# Fitting a minibinder to holo-[acyl-carrier-protein] synthase

Target sequence: MEIIGMGSEIIECLRIRRMIERHGEFFLLRVYTMDEIEDCQQRRQSTELFAARWAAKEAVYRSIGTPWRRGLAWTDVEIRYSSEGEPHVQLRGMAKELSERRGVQTIRLTTAFCRAYATATSLALGGGAKPSIPPSETD

Starting binder sequence: MPGFTKKDKKILKKFKDFAKELVKKVKKVSEKDLEKLLKELKKAQNILIKAIQENAEEREREAQ

Here is the predicted structure of the unmutated complex.
């Protein structure tokens, strides 16, 4: 497998807190899936976890060839954590389509945070894909 | 970058340069090599976030 792209991002947790205070659920629903909101809100470090997910979504977009821009949905990139705390990325919609156009087969992600900051680094991996079987669906 | 001092930006640049060089050294990635790469990136991220947090705490102490 080859590394097709890499992205990283860092954000102040305070900026996320201010967005939540100013815009509430409008901000949250625009950026995060319901599952992400539930996961963050059940924890004491909810703001830091929201910030880590924001950084992760931006890092993922950068790793698949474009920073976030108007017309792309933040919720098309979902960050889930395993019971051991490992972040996993699920792509939907346009984010998934863009990743496939780039030949991305998997995305690996690391995140970190403290009280004031959160950061993420994303690796987009591809190559070595087996050739698709020529129109066997017509058989 | 709003909210980041010149000192913070220098640390951020060092991290980004390190991450770029680490990825450049890997042409093909086995699963073991990928796991090692991710561990090194995580370690570097932890160093980064601690350094920037300490800078922020130092600024708060000096502002009193």
């Amino acid at each position: 497998m080859e590394i097709i792209g890499m992205g990283s991002e860092i954000i102040e947790c305070l900026r996320i807190r201010r967005m939540i205070e100013r815009h509430g659920e409008f901000f949250l629903l625009r950026v995060y899936t319901m599952d992400e909101i539930e996961d963050c809100q059940q924890r004491r470090q909810s703001t830091e976890l929201f910030a880590a997910r924001w950084a992760a979504k931006e890092a993922v977009y950068r790793s698949i060839g474009t920073p976030w821009r108007r017309g792309l949905a933040w919720t098309d990139v979902e960050i889930r954590y395993s019971s051991e705390g490992e972040p996993h990325v699920q792509l939907r919609g346009m984010a998934k389509e863009l990743s496939e156009r780039r030949g991305v087969q998997t995305i690996r992600l690391t995140t970190a945070f403290c009280r004031a900051y959160a950061t993420a680094t994303s690796l987009a991996l591809g190559g070595g894909a087996k050739p698709s079987i020529p129109p066997s669906e017509t058989d | 970058m709003p909210g980041f001092t010149k000192k913070d930006k220098k640390i951020l640049k060092k991290f980004k340069d390190f991450a770029k060089e680490l990825v450049k050294k890997v042409k093909k990635v086995s699963e073991k090599d990928l796991e090692k790469l991710l561990k090194e990136l995580k370690k570097a991220q932890n160093i980064l976030i601690k350094a920037i947090q300490e800078n922020a705490e130092e600024r708060e102490r000096e502002a009193q």

The target is holo-[acyl-carrier-protein] synthase from Planctomycetia. The 64-residue binder lays two helices across a site made mostly of strands, spanning parts of target segments Met1 to Glu12 and Arg108 to Leu125. All structures and outcomes here are computed predictions, not laboratory measurements.

Each variant is made from the working design, the best binder so far, and compared with it. Replacements are always in the binder.

## Around target Tyr117

Q: Ile52, on the second helix, rests against target Tyr117. After Ile52 to Leu, how well is the binder predicted to bind?

A: Probably better than before, and this becomes the working design. Leu52 meets the same tyrosine, while binder Val23 gains contact with target Met6 and binder Ile49 leaves target Ile10. Leucine's greater preference for helices may help, since the contacts show no clear cause.

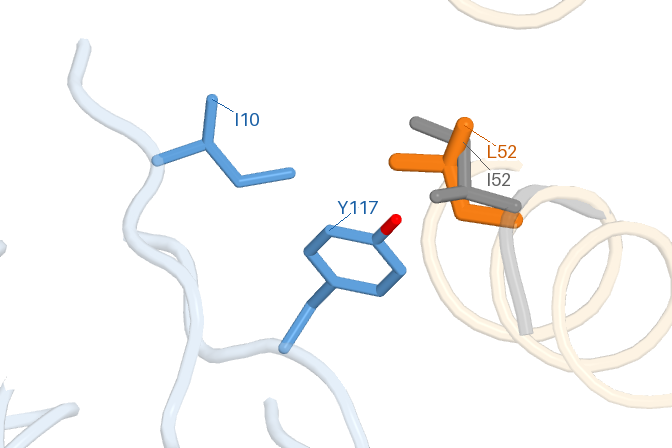
Ile52 to Leu beside target Ile10 and Tyr117, with the old side chain gray, the new one orange and target residues blue. Only one of the repeated predictions is pictured each time, with dashes for its possible hydrogen bonds; the text follows the consensus of the predictions, so the two can differ.

Q: Ala56 only grazes target Ala116 and Tyr117. Would ordering Ala56 to Lys give me a better binder than I have now?

A: Yes, by prediction, and Lys56 joins Leu52 in the working design. It lies against both residues and forms a salt bridge with target Glu12, while binder Glu57 pairs with target Arg115. The longer side chain probably helps by reaching surface that alanine cannot.

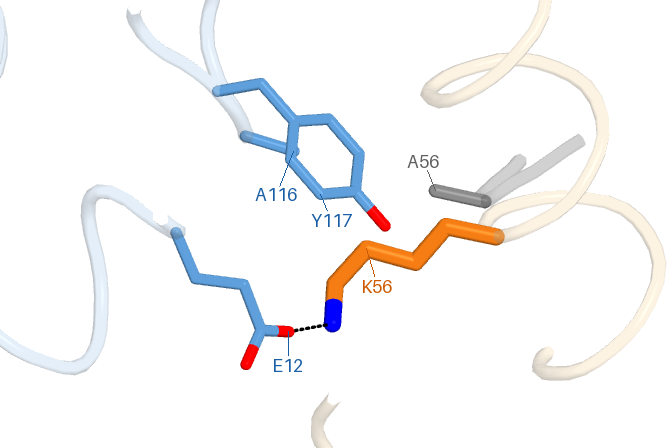
Ala56 to Lys with target Glu12, Ala116 and Tyr117.

## The binder's loops and outer edges

Q: Val26, in the loop between the helices, brushes target Ile3. What would you expect from Val26 to Leu?

A: Expect roughly unchanged binding, so the working design keeps valine. Leucine also only brushes Ile3, and its extra carbon appears to find no useful surface.

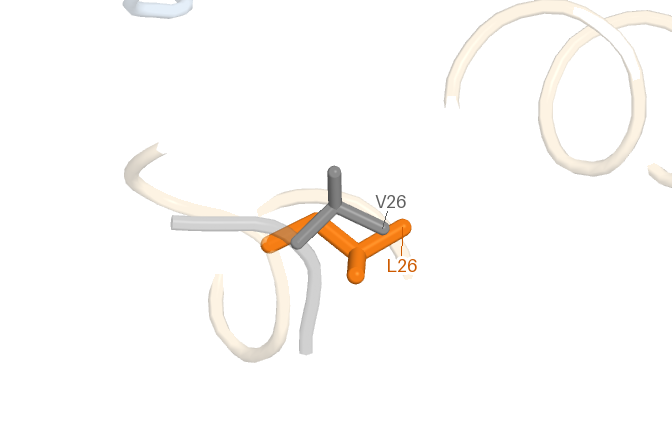
Val26 to Leu, with no target residue near enough to be drawn.

Q: Phe4 lies against target Ile10 and Tyr117, while Asp8 and Arg59 skim that tyrosine. Is binding enhanced by combining Phe4 to Ile, Asp8 to Ser and Arg59 to Tyr?

A: No, predicted binding is greatly diminished. Ile4 hardly reaches Tyr117, and Ser8 and Tyr59 make no lasting target contact. Losing the aromatic ring is a plausible cause, though this variant cannot separate the three replacements.

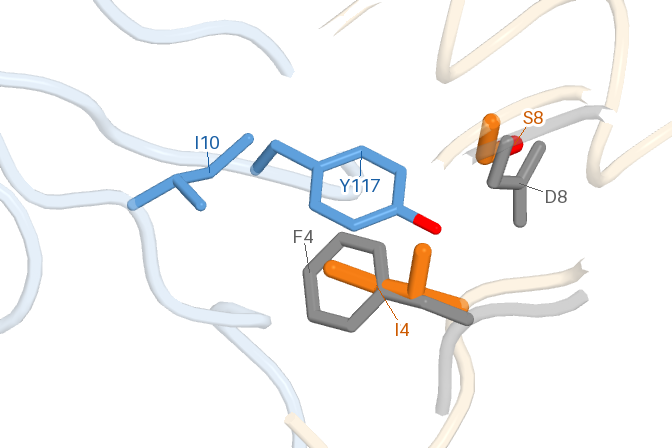
Phe4 to Ile and Asp8 to Ser near target Ile10 and Tyr117.

## The helices across the target's strands

Q: Leu34 contacts target Arg108 and Leu125, Leu38 also meets Arg108, and Leu52 meets target Tyr117. After Leu34 to Ile, Leu38 to Gln and Leu52 to Phe, how does the binder fare?

A: It is predicted to bind less well. Ile34 adds target Ile3, Gln38 hydrogen bonds to Arg108 and the backbone of target Leu109, and Phe52 adds target Ile10. However, binder Phe4 loses Tyr117, so the new ring may compete with it. Added contacts do not guarantee improvement.

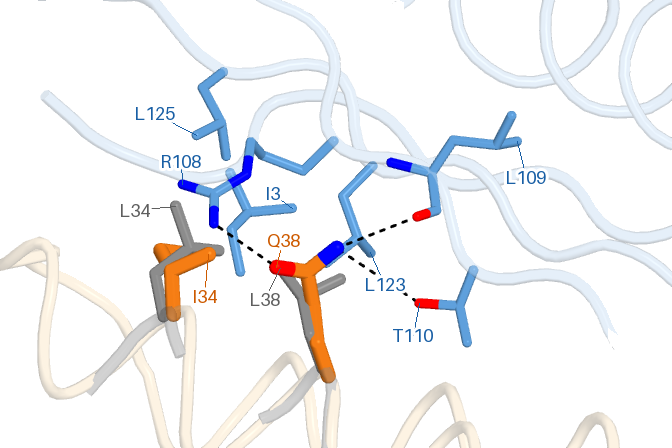
Leu38 to Gln and Leu34 to Ile among target Ile3, Arg108, Leu109 and Leu125.

Q: Leu12 covers target Ile10, Val23 sits against target Ile3 and Met6, and Asn46 grazes target Ala112. Would Leu12 to Asp, Val23 to Leu and Asn46 to Leu give me a better binder?

A: No, the prediction is a worse binder. Leu23 adds target Leu123 and Leu46 still only grazes Ala112, but Asp12 nearly loses Ile10. Binder Gln45 also loses its hydrogen bond to the backbone of target Thr121. Putting a charge against hydrophobic Ile10 is a likely cost, though it is not tested alone.

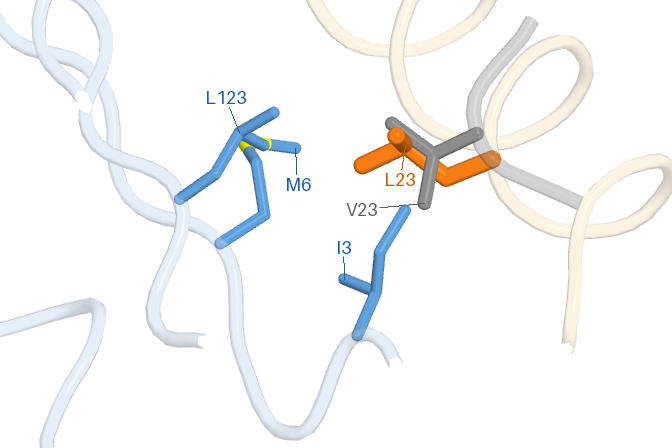
Val23 to Leu with target Ile3, Met6 and Leu123.

Q: Phe15 lightly touches target Ser8 and Thr121, Leu41 covers target Thr121 and Leu123, and Leu48 skims target Ile10 and Thr119. What would you expect from Phe15 to Tyr, Leu41 to Glu and Leu48 to Met?

A: Expect weaker binding. Tyr15 and Glu41 hydrogen bond to Thr121, and Met48 settles against Ile10 and Thr119, but binder positions 37 and 41 both lose Leu123. The new bonds may not repay the lost hydrophobic contact and the cost of partly burying a carboxylate.

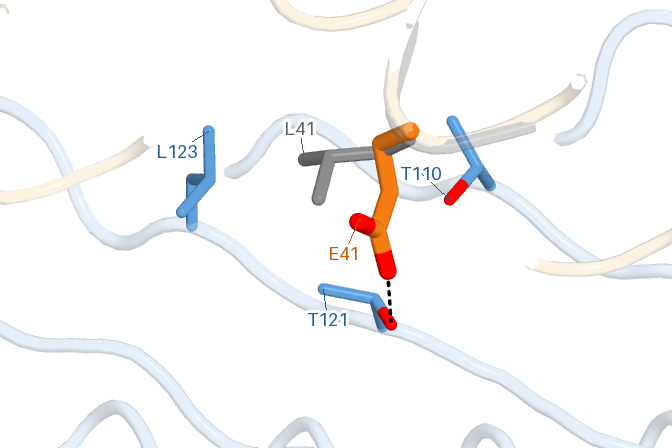
Leu41 to Glu with target Thr110, Thr121 and Leu123.

## The target's amino terminus and the charged rim

Q: Lys28 brushes target Met1, while Glu31 and Glu57 form salt bridges with target Arg108 and Arg115, respectively. Is binding enhanced by Lys28 to Arg, Glu31 to Asp and Glu57 to Ala?

A: No, modelled binding is essentially unaltered. Arg28 only skims target Met1 and Glu2, and both salt bridges disappear. These pairs seem to contribute little, perhaps because water competes for their charges.

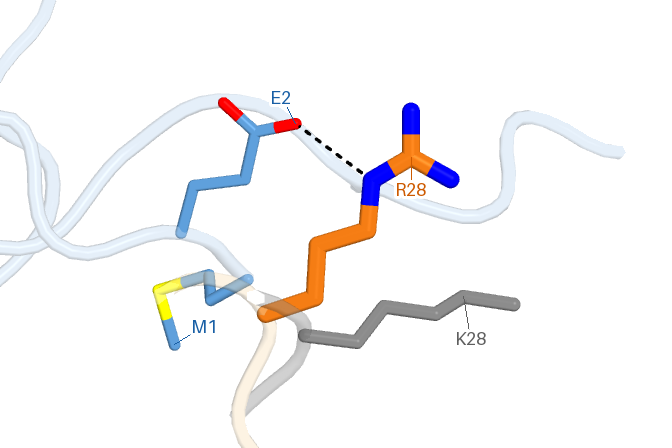
Lys28 to Arg near target Met1 and Glu2.

Q: The working design still has Lys28, just within reach of target Met1. After Lys28 to Leu, how well is it expected to bind?

A: Probably about as well as before. Leucine touches Met1 just as faintly, suggesting that this loop position has little preference between charged and hydrophobic side chains.

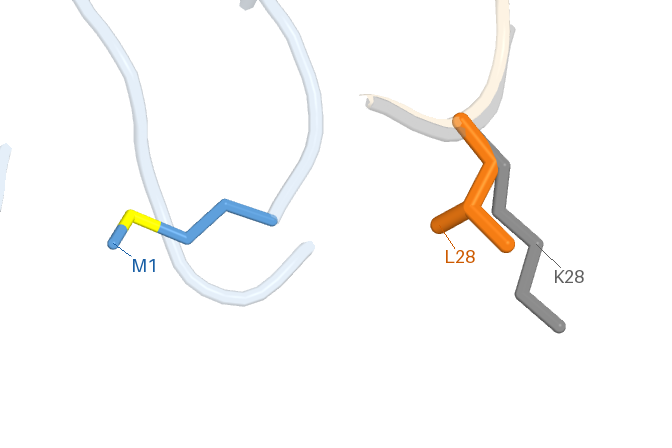
Lys28 to Leu beside target Met1.

Q: Ala19 sits against target Met6, Lys20 grazes it, and Glu57 pairs with target Arg115. Would ordering Ala19 to Phe, Lys20 to Leu and Glu57 to Gln give me a better binder?

A: No, a worse one is predicted. Phe19 extends to target Thr121 and Leu123, and binder Leu41 loses both. Leu20 stays marginal and Gln57 leaves the target. Because losing the Arg115 pair is tolerated in an earlier variant, displacement of Leu41 by the large ring is the likelier explanation.

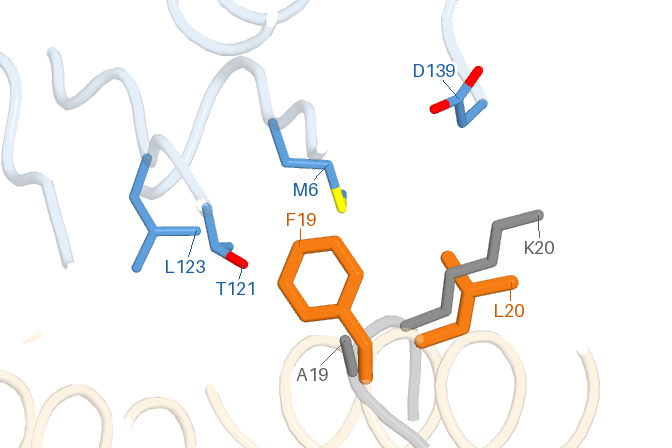
Ala19 to Phe and Lys20 to Leu with target Met6, Thr121, Leu123 and Asp139.

Q: Leu38 leans on target Arg108. What would you expect if Leu38 to Asp were applied?

A: Expect little change in binding. Asp38 forms a salt bridge with Arg108, while binder Lys42 loses its hydrogen bond to the backbone of target Thr111. Arginine offers both a hydrocarbon stem and a charged tip, so one kind of contact may be standing in for another.

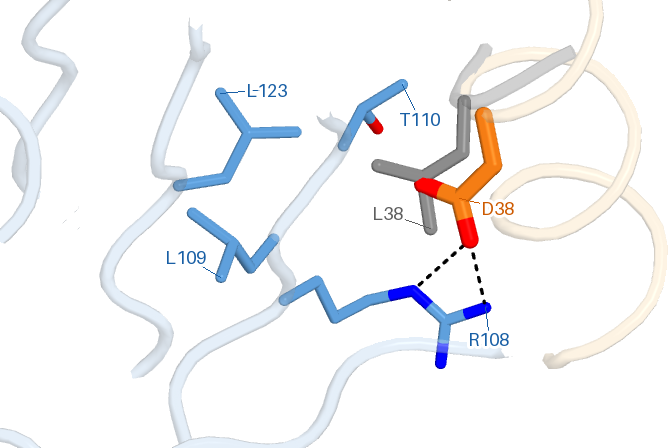
Leu38 to Asp among target Arg108, Leu109, Thr110 and Leu123.

Q: Lys20 makes only glancing contact with target Met6. Is binding enhanced by the Lys20 to Ile variant?

A: No, it is predicted to be essentially unaltered. Ile20 engages Met6 no more firmly. A hydrophobic side chain presumably gains little where it can scarcely reach the target.

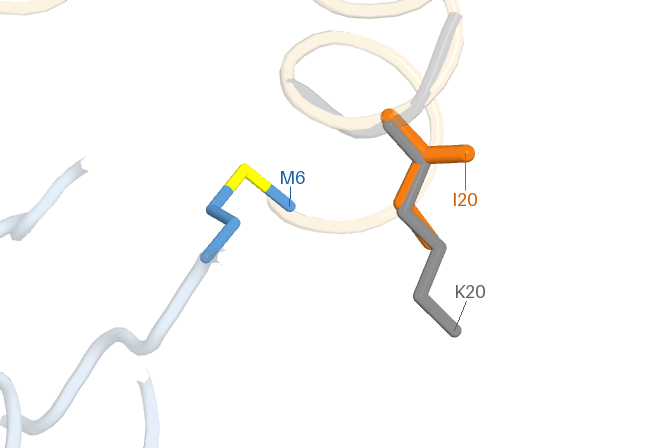
Lys20 to Ile beside target Met6.

## Along the second helix

Q: Asn46 grazes target Ala112. After Asn46 to Leu alone, how well does the binder bind?

A: About as well as before, by prediction. Leu46 now rests on Ala112, apparently too small a gain to matter. This suggests that the earlier loss in a variant containing Leu46 owes more to Asp12 or Leu23.

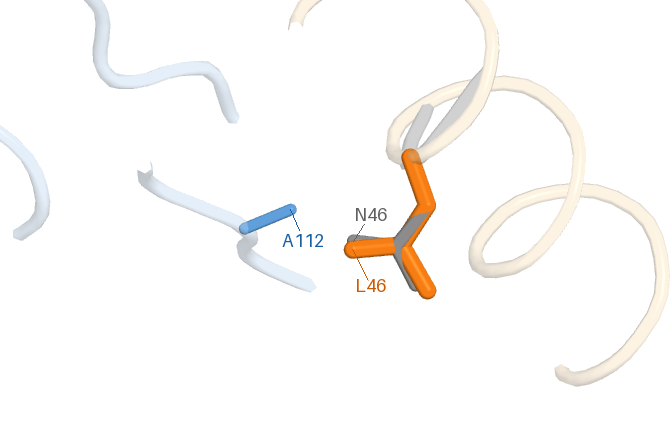
Asn46 to Leu next to target Ala112.

Q: Lys42 hydrogen bonds to the backbone of target Thr111. Would Lys42 to Arg give me a better binder?

A: No, the prediction is an equivalent binder. Arg42 gives up that bond and only skims target Glu86 and Thr110. The bond appears dispensable, although shifts in neighboring contacts could be compensating.

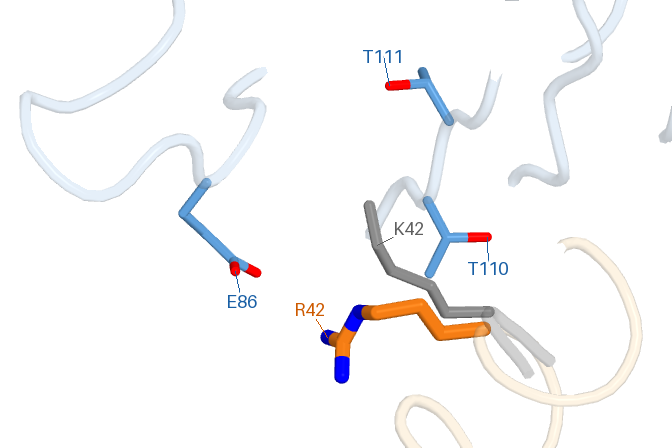
Lys42 to Arg with target Glu86, Thr110 and Thr111.

Q: Leu38 meets target Arg108, Leu52 meets target Tyr117, and Lys56 pairs with target Glu12 while lying against target Ala116 and Tyr117. What would you expect from Leu38 to Met, Leu52 to Phe and Lys56 to Glu?

A: Expect weaker binding. Met38 spreads onto target Leu109, Thr110 and Leu123, and Phe52 adds target Ile10, but Glu56 keeps only Ala116. Lost packing and repulsion from Glu12 may explain the decline. Phe52 is also suspect, since both variants containing it fare worse.

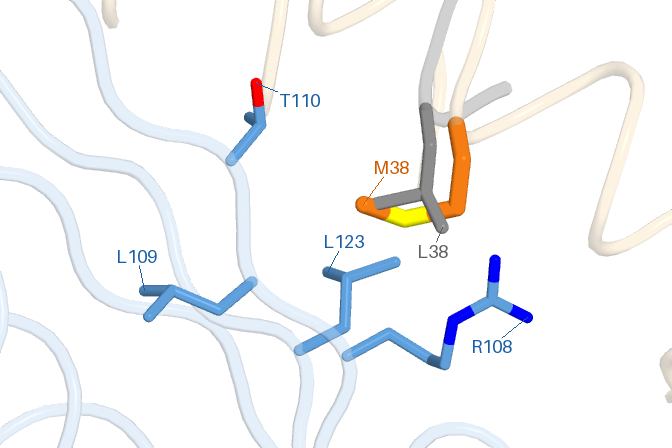
Leu38 to Met among target Arg108, Leu109, Thr110 and Leu123.

## The binder's loops and positions off the interface

Q: Lys27, in the connecting loop, brushes target Met1 and Glu2, while Ala44 and Glu62 have no lasting target contact. Is binding enhanced by Lys27 to Pro, Ala44 to Gly and Glu62 to Ala?

A: Yes, predicted binding is enhanced, and all three enter the working design. Pro27 only skims target Met1, Glu2 and Ile3, and the other two remain off the target, so contacts do not explain the gain. Proline may stiffen the loop, but no single replacement can be credited.

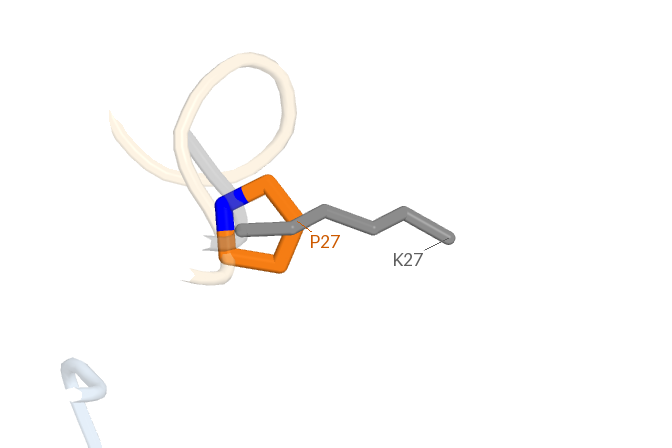
Lys27 to Pro, with no target residue close enough to appear.

Q: Phe4, in the opening loop, lies against target Ile10 and Tyr117. After Phe4 to Arg, how well is the new working design predicted to bind?

A: Probably less well than before. Arg4 makes no sustained contact with the target. This single replacement supports the inference that the patch favors an aromatic ring, as does the earlier variant containing Ile4.

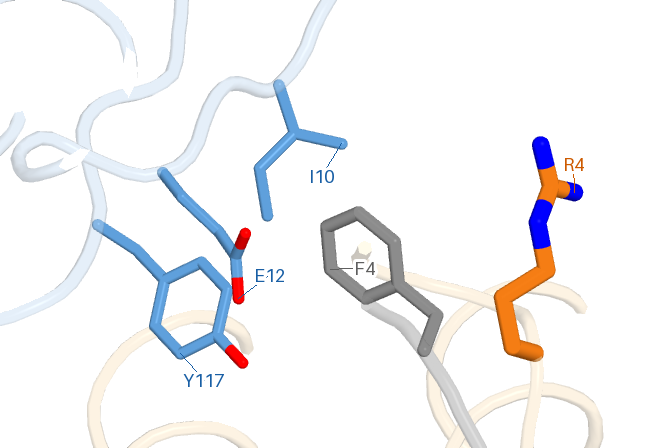
Phe4 to Arg near target Ile10, Glu12 and Tyr117.

## The target's hairpin from Thr110 to Thr119

Q: Ile49 nestles among target Ala112, Phe113, Cys114, Tyr117 and Thr119. Would ordering Ile49 to Trp give me a better binder?

A: No, a far worse binder is predicted. Trp49 loses Tyr117 and Thr119. Binder Gln53 loses Cys114 and its hydrogen bond to the backbone of target Ala116, and binder Gln45 comes off target Thr110. The bulky ring probably cannot fit and pushes this part of the helix away.

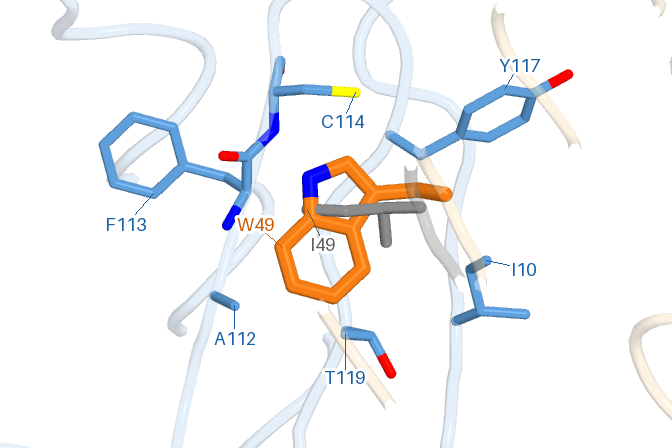
Ile49 to Trp among target Ile10, Ala112, Phe113, Cys114, Tyr117 and Thr119.

Q: Lys42 still hydrogen bonds to the backbone of target Thr111. What would you expect from Lys42 to Glu?

A: Expect roughly unchanged binding, so lysine stays. Glu42 only grazes target Thr110, again suggesting that the backbone bond is dispensable. Binder Lys56 also loses its salt bridge with target Glu12, so its earlier benefit may not depend on that pairing.

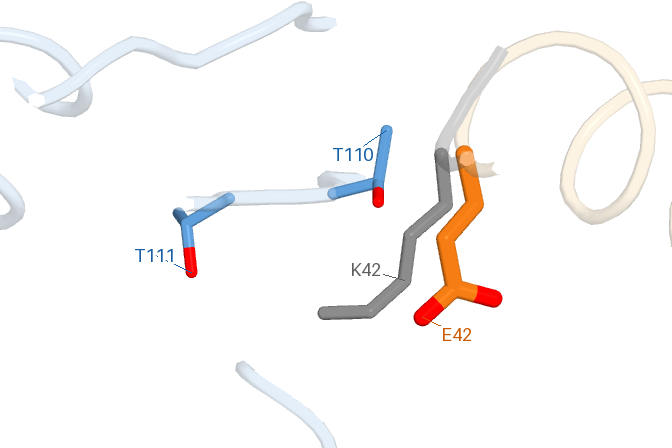
Lys42 to Glu beside target Thr110 and Thr111.

## The whole interface

The best design carries Ile52 to Leu, Ala56 to Lys, Lys27 to Pro, Ala44 to Gly and Glu62 to Ala. It is predicted to be far better than the starting binder, and its interface is modelled with confidence.

Final binder sequence: MPGFTKKDKKILKKFKDFAKELVKKVPKVSEKDLEKLLKELKKGQNILIKALQENKEERERAAQ

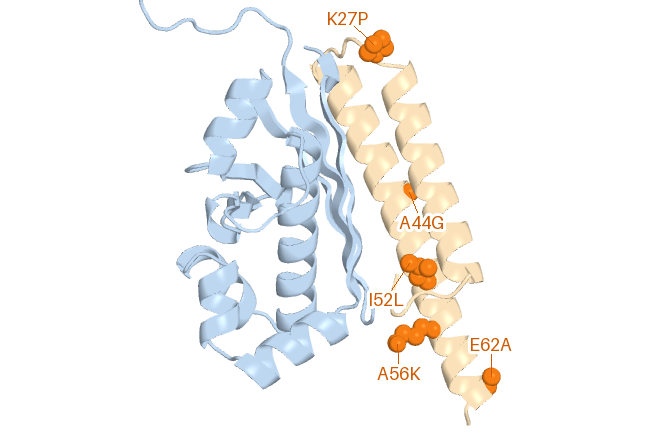
The final complex, with the target pale blue, the binder pale orange and side chains that differ from the start as orange spheres.

Around target Ile10 and Tyr117, the predictions favor closely fitted hydrophobic side chains: an aromatic ring at binder position 4, isoleucine at 49, leucine at 52 and probably leucine at 12. A long, positive lysine suits position 56. Binder Gln45 and Gln53 supply hydrogen bonds to the target's backbone, though neither is tested by replacement.

Over target Ile3, Met6 and Leu123, the predictions favor keeping binder Ala19 small, Val23 compact and Leu41 hydrophobic, on the evidence of combined replacements only. Binder positions 20, 26, 28, 38, 42 and 46 tolerate the single replacements tried, without gain. Pro27, Gly44 and Ala62 are favored as a set.

The predictions argue most directly against tryptophan at binder position 49 and arginine at 4. More tentatively, they argue against large rings at 19 and 52 and negative charges at 12, 41 and 56. Across this site, they favor preserving the existing hydrophobic fit over adding contacts that disturb it.